Nanobody variants against a bacterial cupin domain-containing protein

Target, a bacterial cupin domain-containing protein: MAEKIRESSAAHIGVVAARTEVDKITSGLRSAPLFEHGTLLVKFYAPRGHDAQTPHTRDEVYVIAQGRGTFFDGSERRPFVAGDMLFVAAGITHRFEQFSDDFGTWVMFYGPEGGEH

Starting nanobody binder, numbered sequentially along the chain: QVQLQESGGGLVQPGGSLRLSCAASGFLVRYMWMSWVRQAPGEGREWVSGIYNFGGTKDYADSVKGRFTIARDNVKNTLYLLMDSLKSDDTAVYYCAKRRRSDKTPDSVDADSWGQGTQVTVSS

Predicted structure:
């Protein structure tokens, strides 16, 4: 009879746990999937050196957890610091540049393939 | 890249039991849609069981209901498949899969990450 008691209807993931999983990634982007529900997919992203990501197929929100740097959104470059929120529409070329060694960010994908219109 | 490593397969007699394990790294299984998929010799892949990302709801293929149990250990970041009352038709390579997207049906064999598989052989 452990119906609703087995799994909480809430989630809590700390930055330390997120970075621990990122640090286990040996190839490809240092991007660890951590939580999903419906169309929402939450990852933690902590690139080293340069940001090698390519455009993604869904709309995306970053919330900077640690560090600082410059964000290129496909046309403009703007500085960012921890606590900043960044939005990127599906298909838009973007990258983090000149980011500090401790840089890490939450990444939230949501919505349909191709993004909202 | 995320990694999945299956273990626990082997040779077992009909009616026997096995517990498969899938150790995950580079992501947390707790909040991911995870599944077991099997492939018998000369056959396509067959979805066996899944555990939903949120709430932990479990689902099973009709062929294994009542005999197999999917579970996860969030501390060890590990997915399990407990197989009881094994039959010769259960002989296959069993794969642990991280589902591509939560908007697919529970029984989809589509995944963005797979383990290397573990062989289960049920024979007398």
């Amino acid at each position: 009879m452990a119906e609703k008691i087995r799994e909480s209807s809430a989630a809590h993931i700390g930055v330390v746990a997120a970075r621990t999983e990122v640090d286990k990634i040996t190839s490809g982007l240092r991007s660890a999937p951590l939580f999903e529900h419906g169309t929402l997919l939450v990852k933690f992203y902590a690139p080293r050196g340069h940001d090698a990501q390519t455009p993604h197929t869904r709309d995306e929100v970053y919330v900077i957890a640690q560090g600082r740097g410059t964000f290129f959104d496909g046309s403009e470059r703007r500085p960012f610091v921890a606590g900043d929120m960044l939005f990127v529409a599906a298909g838009i070329t973007h990258r983090f540049e000149q980011f500090s060694d401790d840089f890490g960010t939450w990444v939230m994908f949501y919505g349909p393939e191709g993004g909202e219109h | 890249q995320v990694q999945l490593q299956e273990s626990g397969g082997g040779l077992v007699q009909p009616g026997g039991s096995l517990r498969l394990s899938c150790a995950a790294s580079g992501f947390l299984v707790r909040y991911m849609w995870m599944s077991w998929v099997r492939q018998a010799p000369g056959e396509g892949r067959e979805w066996v069981s899944g555990i939903y990302n949120f709430g932990g709801t479990k689902d099973y293929a009709d062929s294994v209901k009542g005999r197999f149990t999917i579970a996860r250990d969030n501390v060890k970041n590990t997915l399990y498949l407990l197989m009881d009352s094994l039959k010769s038709d259960d002989t296959a390579v069993y794969y642990c899969a991280k589902r591509r997207r939560s908007d697919k049906t529970p029984d989809s064999v589509d995944a963005d990450s797979w383990g290397q598989g573990t062989q289960v052989t049920v024979s007398s």

All structures and all gains or losses in binding described here are computed predictions, unconfirmed by measurement.

What does G26H+F54S do to the starting binder, the first baseline? G26 in CDR1 hydrogen-bonds through its backbone to target E21, and F54 in CDR2 rests against target S9, F35 and H37.

Prediction: The variant comes out behind and cannot be placed reliably on the target. Histidine may crowd the loop, and serine gives up an aromatic surface, but the two effects cannot be separated.

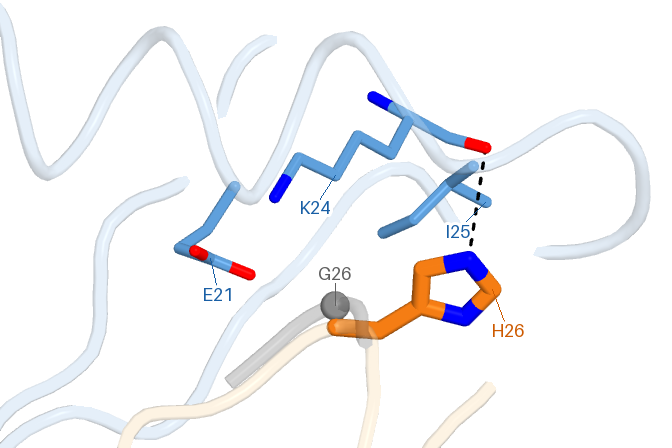
G26H near target E21, K24 and I25, with the old residue gray, the new one orange and target residues blue. Here and below, any dashes link polar atoms that lie close in one sampled model; only those that persist from model to model count as bonds in the text.

How does L28E+Y31D fare in CDR1? Binder L28 touches target I13, E21 and L34, and binder Y31 touches target A11, I13 and F35. Their backbones hydrogen-bond to those of target P33 and E36, respectively.

Prediction: Predicted affinity decreases sharply, and no dependable complex emerges. Both changes bring a negative charge to a mostly nonpolar patch flanked by target glutamates, which is probably a poor chemical match.

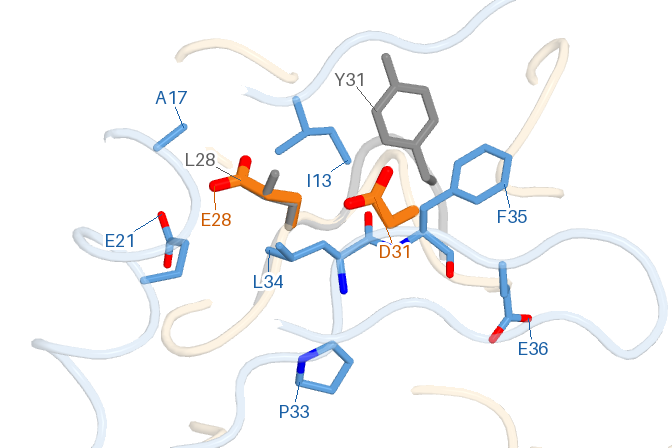
L28E+Y31D laid onto the earlier design's pose, with target I13, E21, L34, F35 and E36.

What follows from M32L+G55R? M32 in CDR1 lies along the target strand from P33 to E36, while G55 in CDR2 only grazes target E7.

Prediction: This is a predicted gain, and the variant becomes the baseline. Binder L32 covers the same strand, and R55 brushes target E7, S8, S9 and H37. Binder F54 picks up target S8 and binder K58 reaches target I5, while contacts with target K24, I13 and the E36 backbone drop away. Leucine may fit the strand with less flexibility to give up, and arginine may suit the acidic E7, but neither is tested alone.

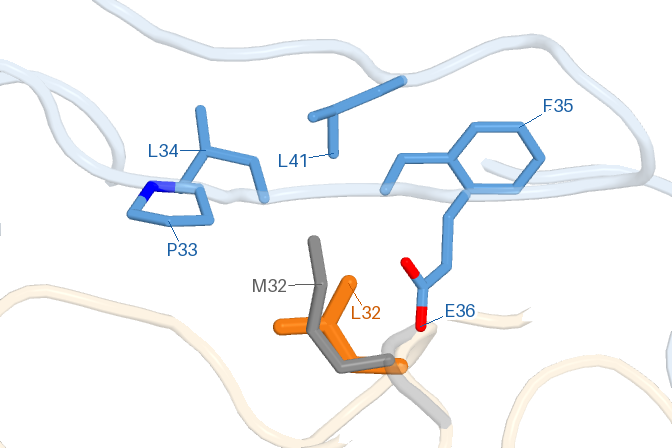
M32L beside target P33, L34, F35, E36 and L41.

What happens in CDR3 with K98W+R101H? In the baseline, binder K98 leans on target P33, and binder R101 makes only marginal contact with target E36.

Prediction: The pair comes out behind in the prediction. Binder W98 touches target P33 and L41, and H101 lies against target R58 and hydrogen-bonds to it. These added contacts do not explain the loss, though the bulky tryptophan might shift the loop unfavorably.

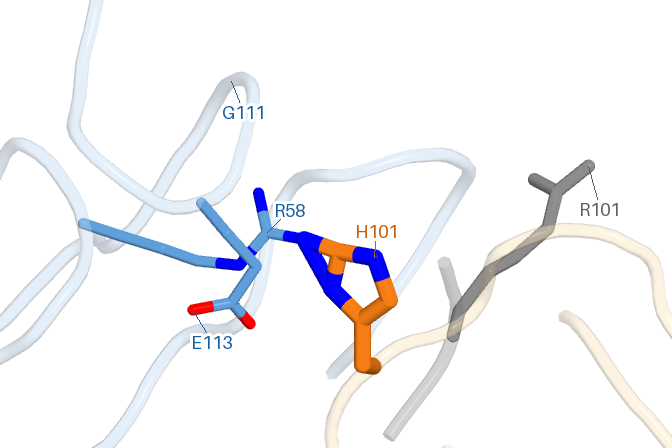
R101H near target R58, G111 and E113, with the old binder laid onto the new pose.

Where does F54P stand? Binder F54 contacts target S8 through A11, F35 and H37, and its backbone hydrogen-bonds to that of S8.

Prediction: Predicted affinity decreases. P54 reaches only target S9 and H37. Proline is much smaller than phenylalanine and has no backbone NH to donate, so it probably fits this site less well.

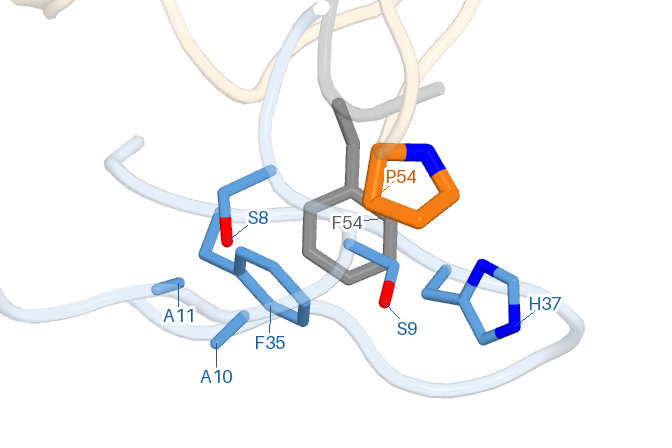
F54P among target S8, S9, A10, A11, F35 and H37.

What is the effect of L28S+Y31W? Binder L28 now sits against target E21 and L34 and pairs with the P33 backbone. Binder Y31 touches target A11, I13 and F35 and hydrogen-bonds to the H12 backbone.

Prediction: There is a large predicted loss, with no trustworthy placement of the binder. Serine removes nonpolar bulk, and tryptophan may be too large for the tyrosine site. Either or both could be responsible.

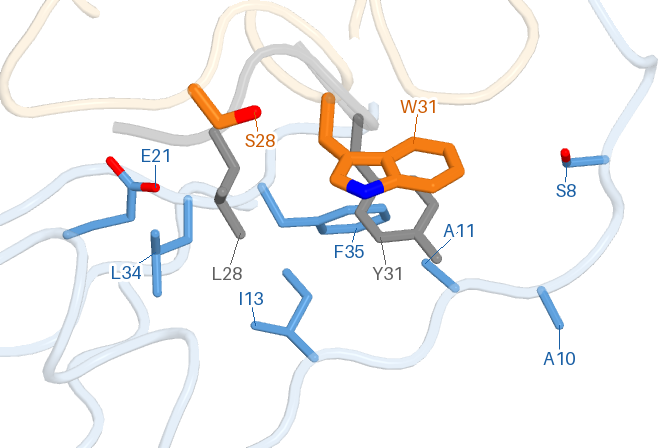
L28S+Y31W with target A11, I13, E21, L34 and F35.

How does the binder respond to F27Y? F27 in CDR1 rests on target P33, and the change adds a hydroxyl to its ring.

Prediction: The variant falls far behind in the prediction, and its position on the target becomes uncertain. The ring may occupy a tight, nonpolar space with no room or partner for a hydroxyl, although no reliable contacts are available to show this.

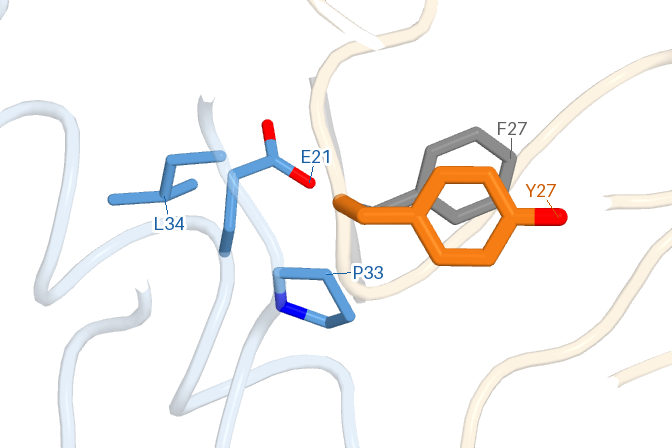
F27Y near target E21, P33 and L34.

What does R55L do? Binder R55 skims target E7, S8, S9 and H37.

Prediction: Predicted affinity is about unchanged, and the baseline keeps R55. Leucine lightly touches target S8 and H37. Binder W33 and Y52 gain contact with target E36, while binder K58 leaves target I5. A positive charge at position 55 seems dispensable in this baseline.

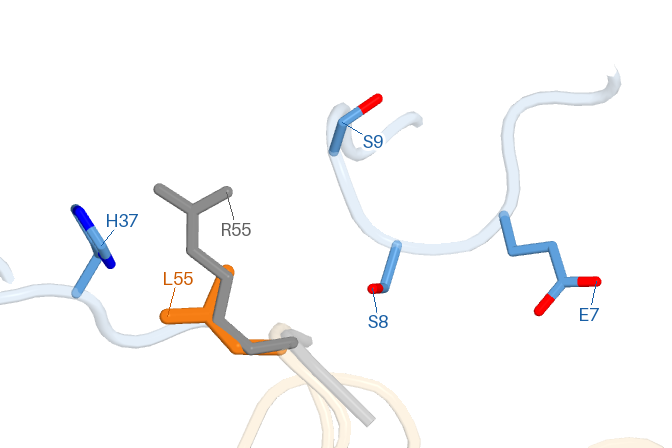
R55L beside target E7, S8, S9 and H37.

What about R101H alone? Binder R101, in CDR3, has just a glancing contact with target E36.

Prediction: Predicted affinity increases, and H101 joins the baseline. The histidine settles against target T39 and L41, and binder W33 gains contact with target E36. A compact ring probably suits this surface better than a long, charged chain near target R58. The result also points to K98W as the costly part of the earlier pair.

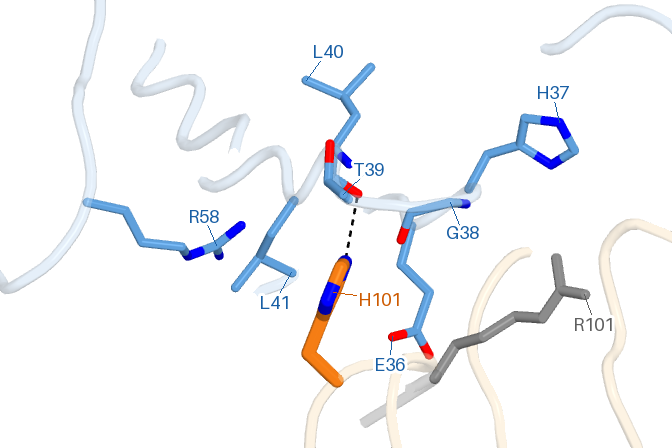
R101H with target E36, T39, L41 and R58.

How does G26A+Y31F compare? Binder G26 has its backbone hydrogen bond to target E21. Binder Y31 lies against target A11, I13 and F35 and bonds to the H12 backbone.

Prediction: The predicted loss is large, and the complex cannot be modelled with confidence. Phenylalanine lacks the hydroxyl that likely reaches target H12, and alanine may disfavor a backbone shape that glycine allows. The share of each is unknown.

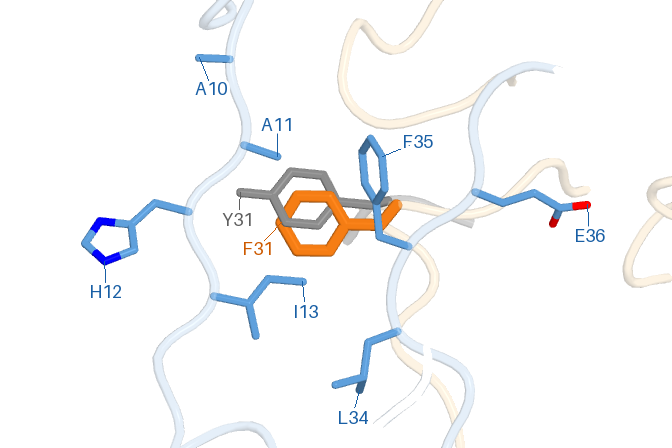
Y31F among target A11, H12, I13, F35 and E36.

What comes of R55S+S102G? In the current baseline, binder R55 forms a salt bridge with target E7 and hydrogen-bonds to the S8 backbone. S102 in CDR3 has no lasting contact with the target.

Prediction: The variant comes out behind. Binder S55 makes only a backbone hydrogen bond with target E7, and G102 stays unengaged. The lost salt bridge may matter, but leucine was tolerated at 55 earlier, so the smaller side chain or a more flexible CDR3 could equally be the cause.

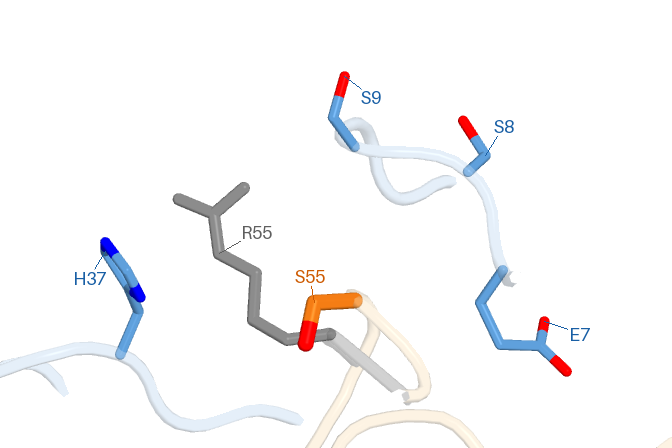
R55S near target E7, S8, S9 and H37.

What does F54P do now that the binder carries H101? F54 still touches target S8 through A11, F35 and H37, with a backbone bond to S8.

Prediction: It gives a predicted loss. Proline retains only target H37. Binder Y52 loses its hydrogen bonds to target E36 and H37, and binder R55 loses its bond to target S8, suggesting that the disturbance spreads along CDR2.

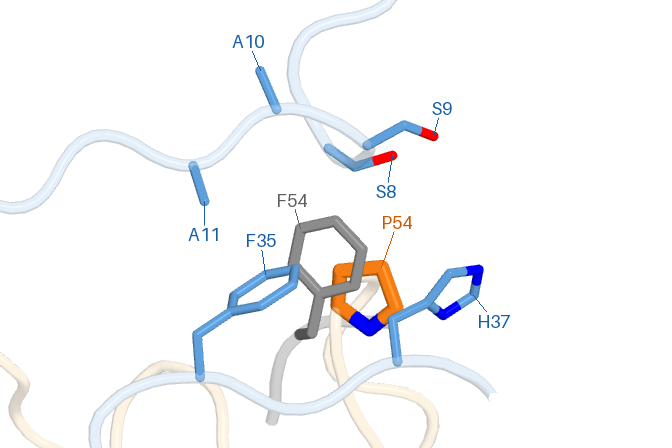
F54P with target S8 through A11, F35 and H37.

How does L32G+Y52F turn out? Binder L32 covers target P33 through E36, and Y52 in CDR2 hydrogen-bonds to target H37 and the E36 backbone.

Prediction: Predicted affinity drops steeply, leaving no well-defined binding arrangement. Glycine removes the side chain covering the strand, and phenylalanine removes a hydrogen-bonding hydroxyl. This variant does not tell their effects apart.

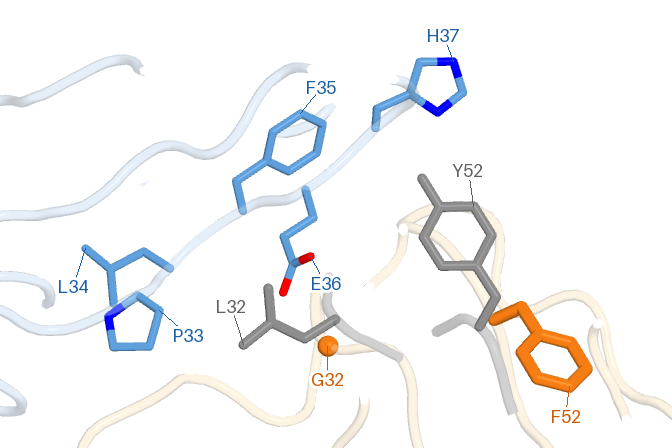
L32G+Y52F beside target P33 through H37.

What results from L32M+F54P? Binder L32 lies along target P33 through E36, while binder F54 spans target S8 through A11, F35 and H37.

Prediction: The pair trails the baseline in the prediction. M32 touches the same target residues as leucine, P54 keeps only target S9 and H37, and binder Y52 and R55 again lose hydrogen bonds. The resemblance to F54P alone suggests that proline is enough to account for the loss.

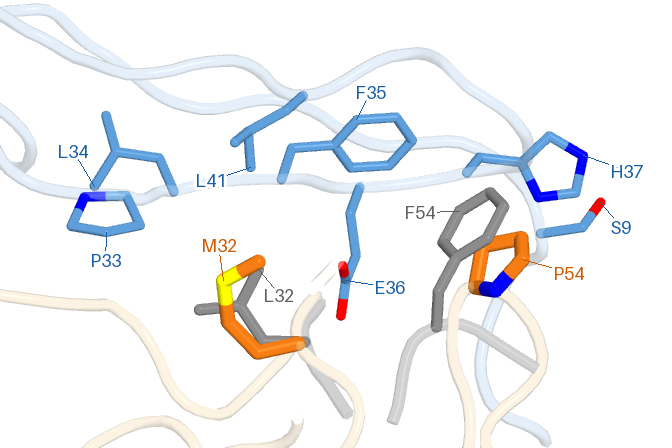
L32M+F54P with target S9, P33 through H37, and L41.

Where does N53Q+G56S land? Both positions are in CDR2, where N53 has no consistent target contact and G56 just brushes target I5 and R6.

Prediction: The variant comes out ahead in the prediction and becomes the baseline. Binder Q53 lies against target E7 and hydrogen-bonds to the S8 backbone, while S56 makes no persistent contact. Binder F54 releases target H37, and binder R55 gives up its bond to target S8. The longer reach of glutamine is a plausible reason, but serine could also contribute by shaping the loop.

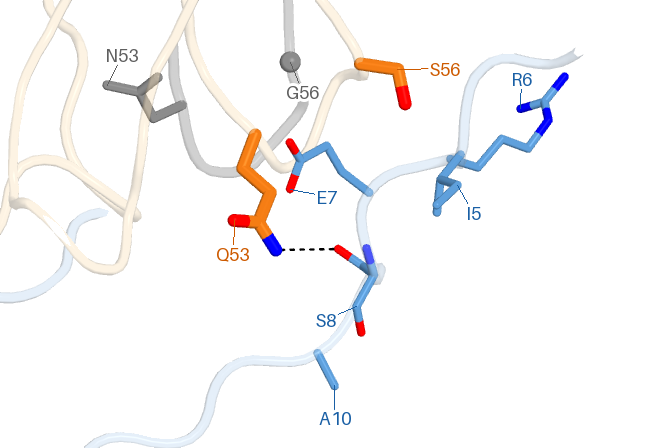
N53Q+G56S near target I5, R6, E7, S8 and A10.

How does F54P behave next to Q53 and S56 in the binder? Here F54 contacts target S9, A10, A11 and F35.

Prediction: Predicted affinity decreases once more. P54 touches target S9 and H37, binder Y52 loses its hydrogen bonds, and binder Q53 no longer rests on target E7. Proline seems both to underfill the site and to unsettle its neighbors.

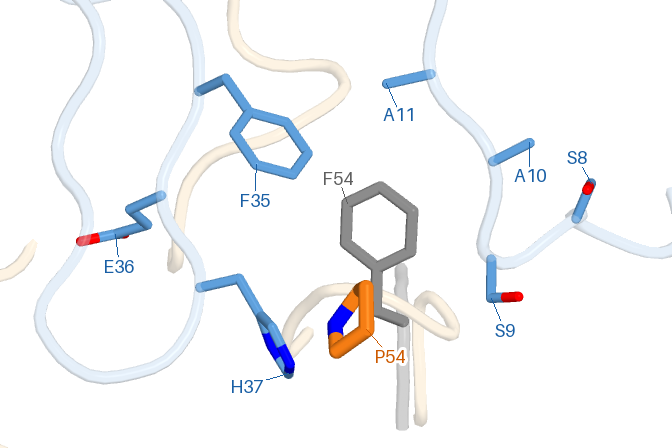
F54P beside target S8 through A11 and F35 through H37.

What is the effect of Y52F+Q53G? Binder Y52 touches target E36 and hydrogen-bonds to its backbone and to H37. Binder Q53 touches target E7 and bonds to the S8 backbone.

Prediction: The variant is roughly level with the baseline, which stays as it is. F52 has no stable target contact and G53 only grazes target E36, while binder F54 trades target A10 for S8 and H37. That shift may compensate, or the lost hydrogen bonds may be worth little. The result hints that L32G drove the loss in L32G+Y52F, though neither change is isolated.

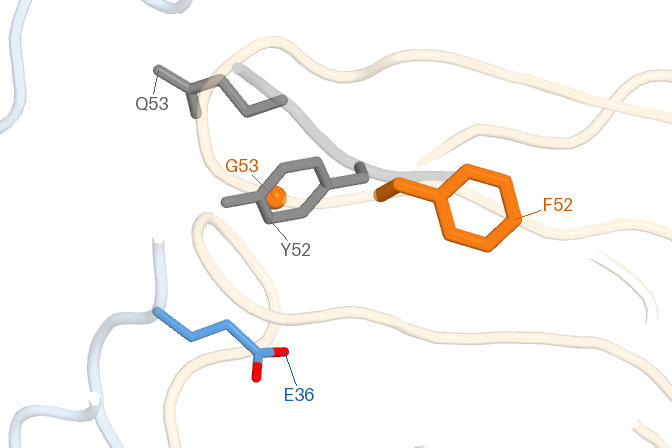
Y52F+Q53G near target E36, with the old binder laid onto the new pose.

What does L28H do? Binder L28 sits against target E21 and L34, with its backbone bonded to that of target P33.

Prediction: The result is a large predicted loss. H28 only skims those residues and loses the backbone bond, while binder K98 leaves target P33 for a salt bridge with E36. A flat, polar ring probably cannot replace leucine's nonpolar fit, in line with the losses in the pairs containing L28E and L28S.

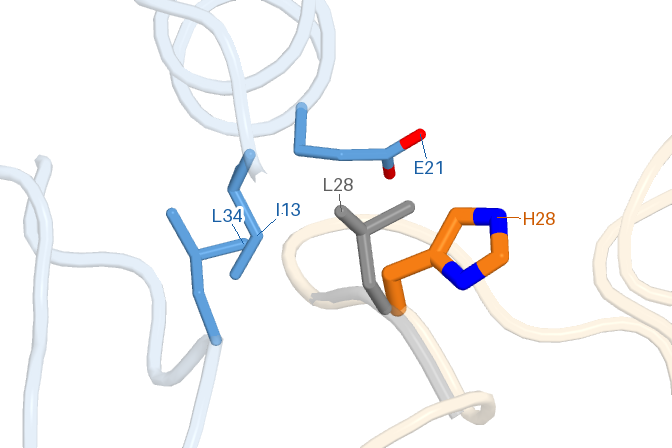
L28H with target I13, E21 and L34.

The best design overall carries M32L+N53Q+G55R+G56S+R101H. It comes out far ahead of the start in the prediction, and its interface is modelled with moderate confidence.

Final sequence: QVQLQESGGGLVQPGGSLRLSCAASGFLVRYLWMSWVRQAPGEGREWVSGIYQFRSTKDYADSVKGRFTIARDNVKNTLYLLMDSLKSDDTAVYYCAKRRHSDKTPDSVDADSWGQGTQVTVSS

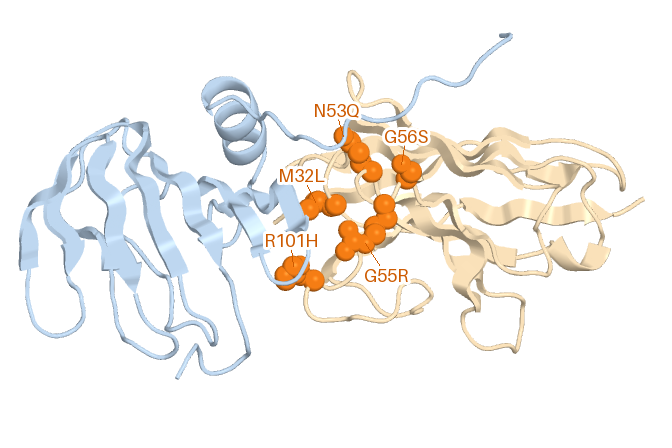
The whole final complex, with the target pale blue, the binder pale orange and side chains that differ from the start as orange spheres.

What does this target want from a binder? The predictions favor a closely fitting, largely nonpolar CDR1 along the target strand from P33 to E36. Binder F27 rests on target P33 and binder L28 on target L34, and a single change to a more polar residue at either position brings a large predicted loss. Glycine at 26, tyrosine at 31 and leucine or methionine at 32 also appear favored, although that evidence comes from paired changes.

Beyond CDR1, the predictions favor phenylalanine at binder position 54, bridging the target's S9 to A11 loop and F35, and histidine at 101 against target T39 and L41. Binder positions 52, 53 and 55 look more forgiving despite their modelled polar contacts. The predictions argue against polar or acidic residues at 28, a hydroxyl on the ring at 27, proline at 54, tryptophan at 98 and, less certainly, removing the side chain at 32.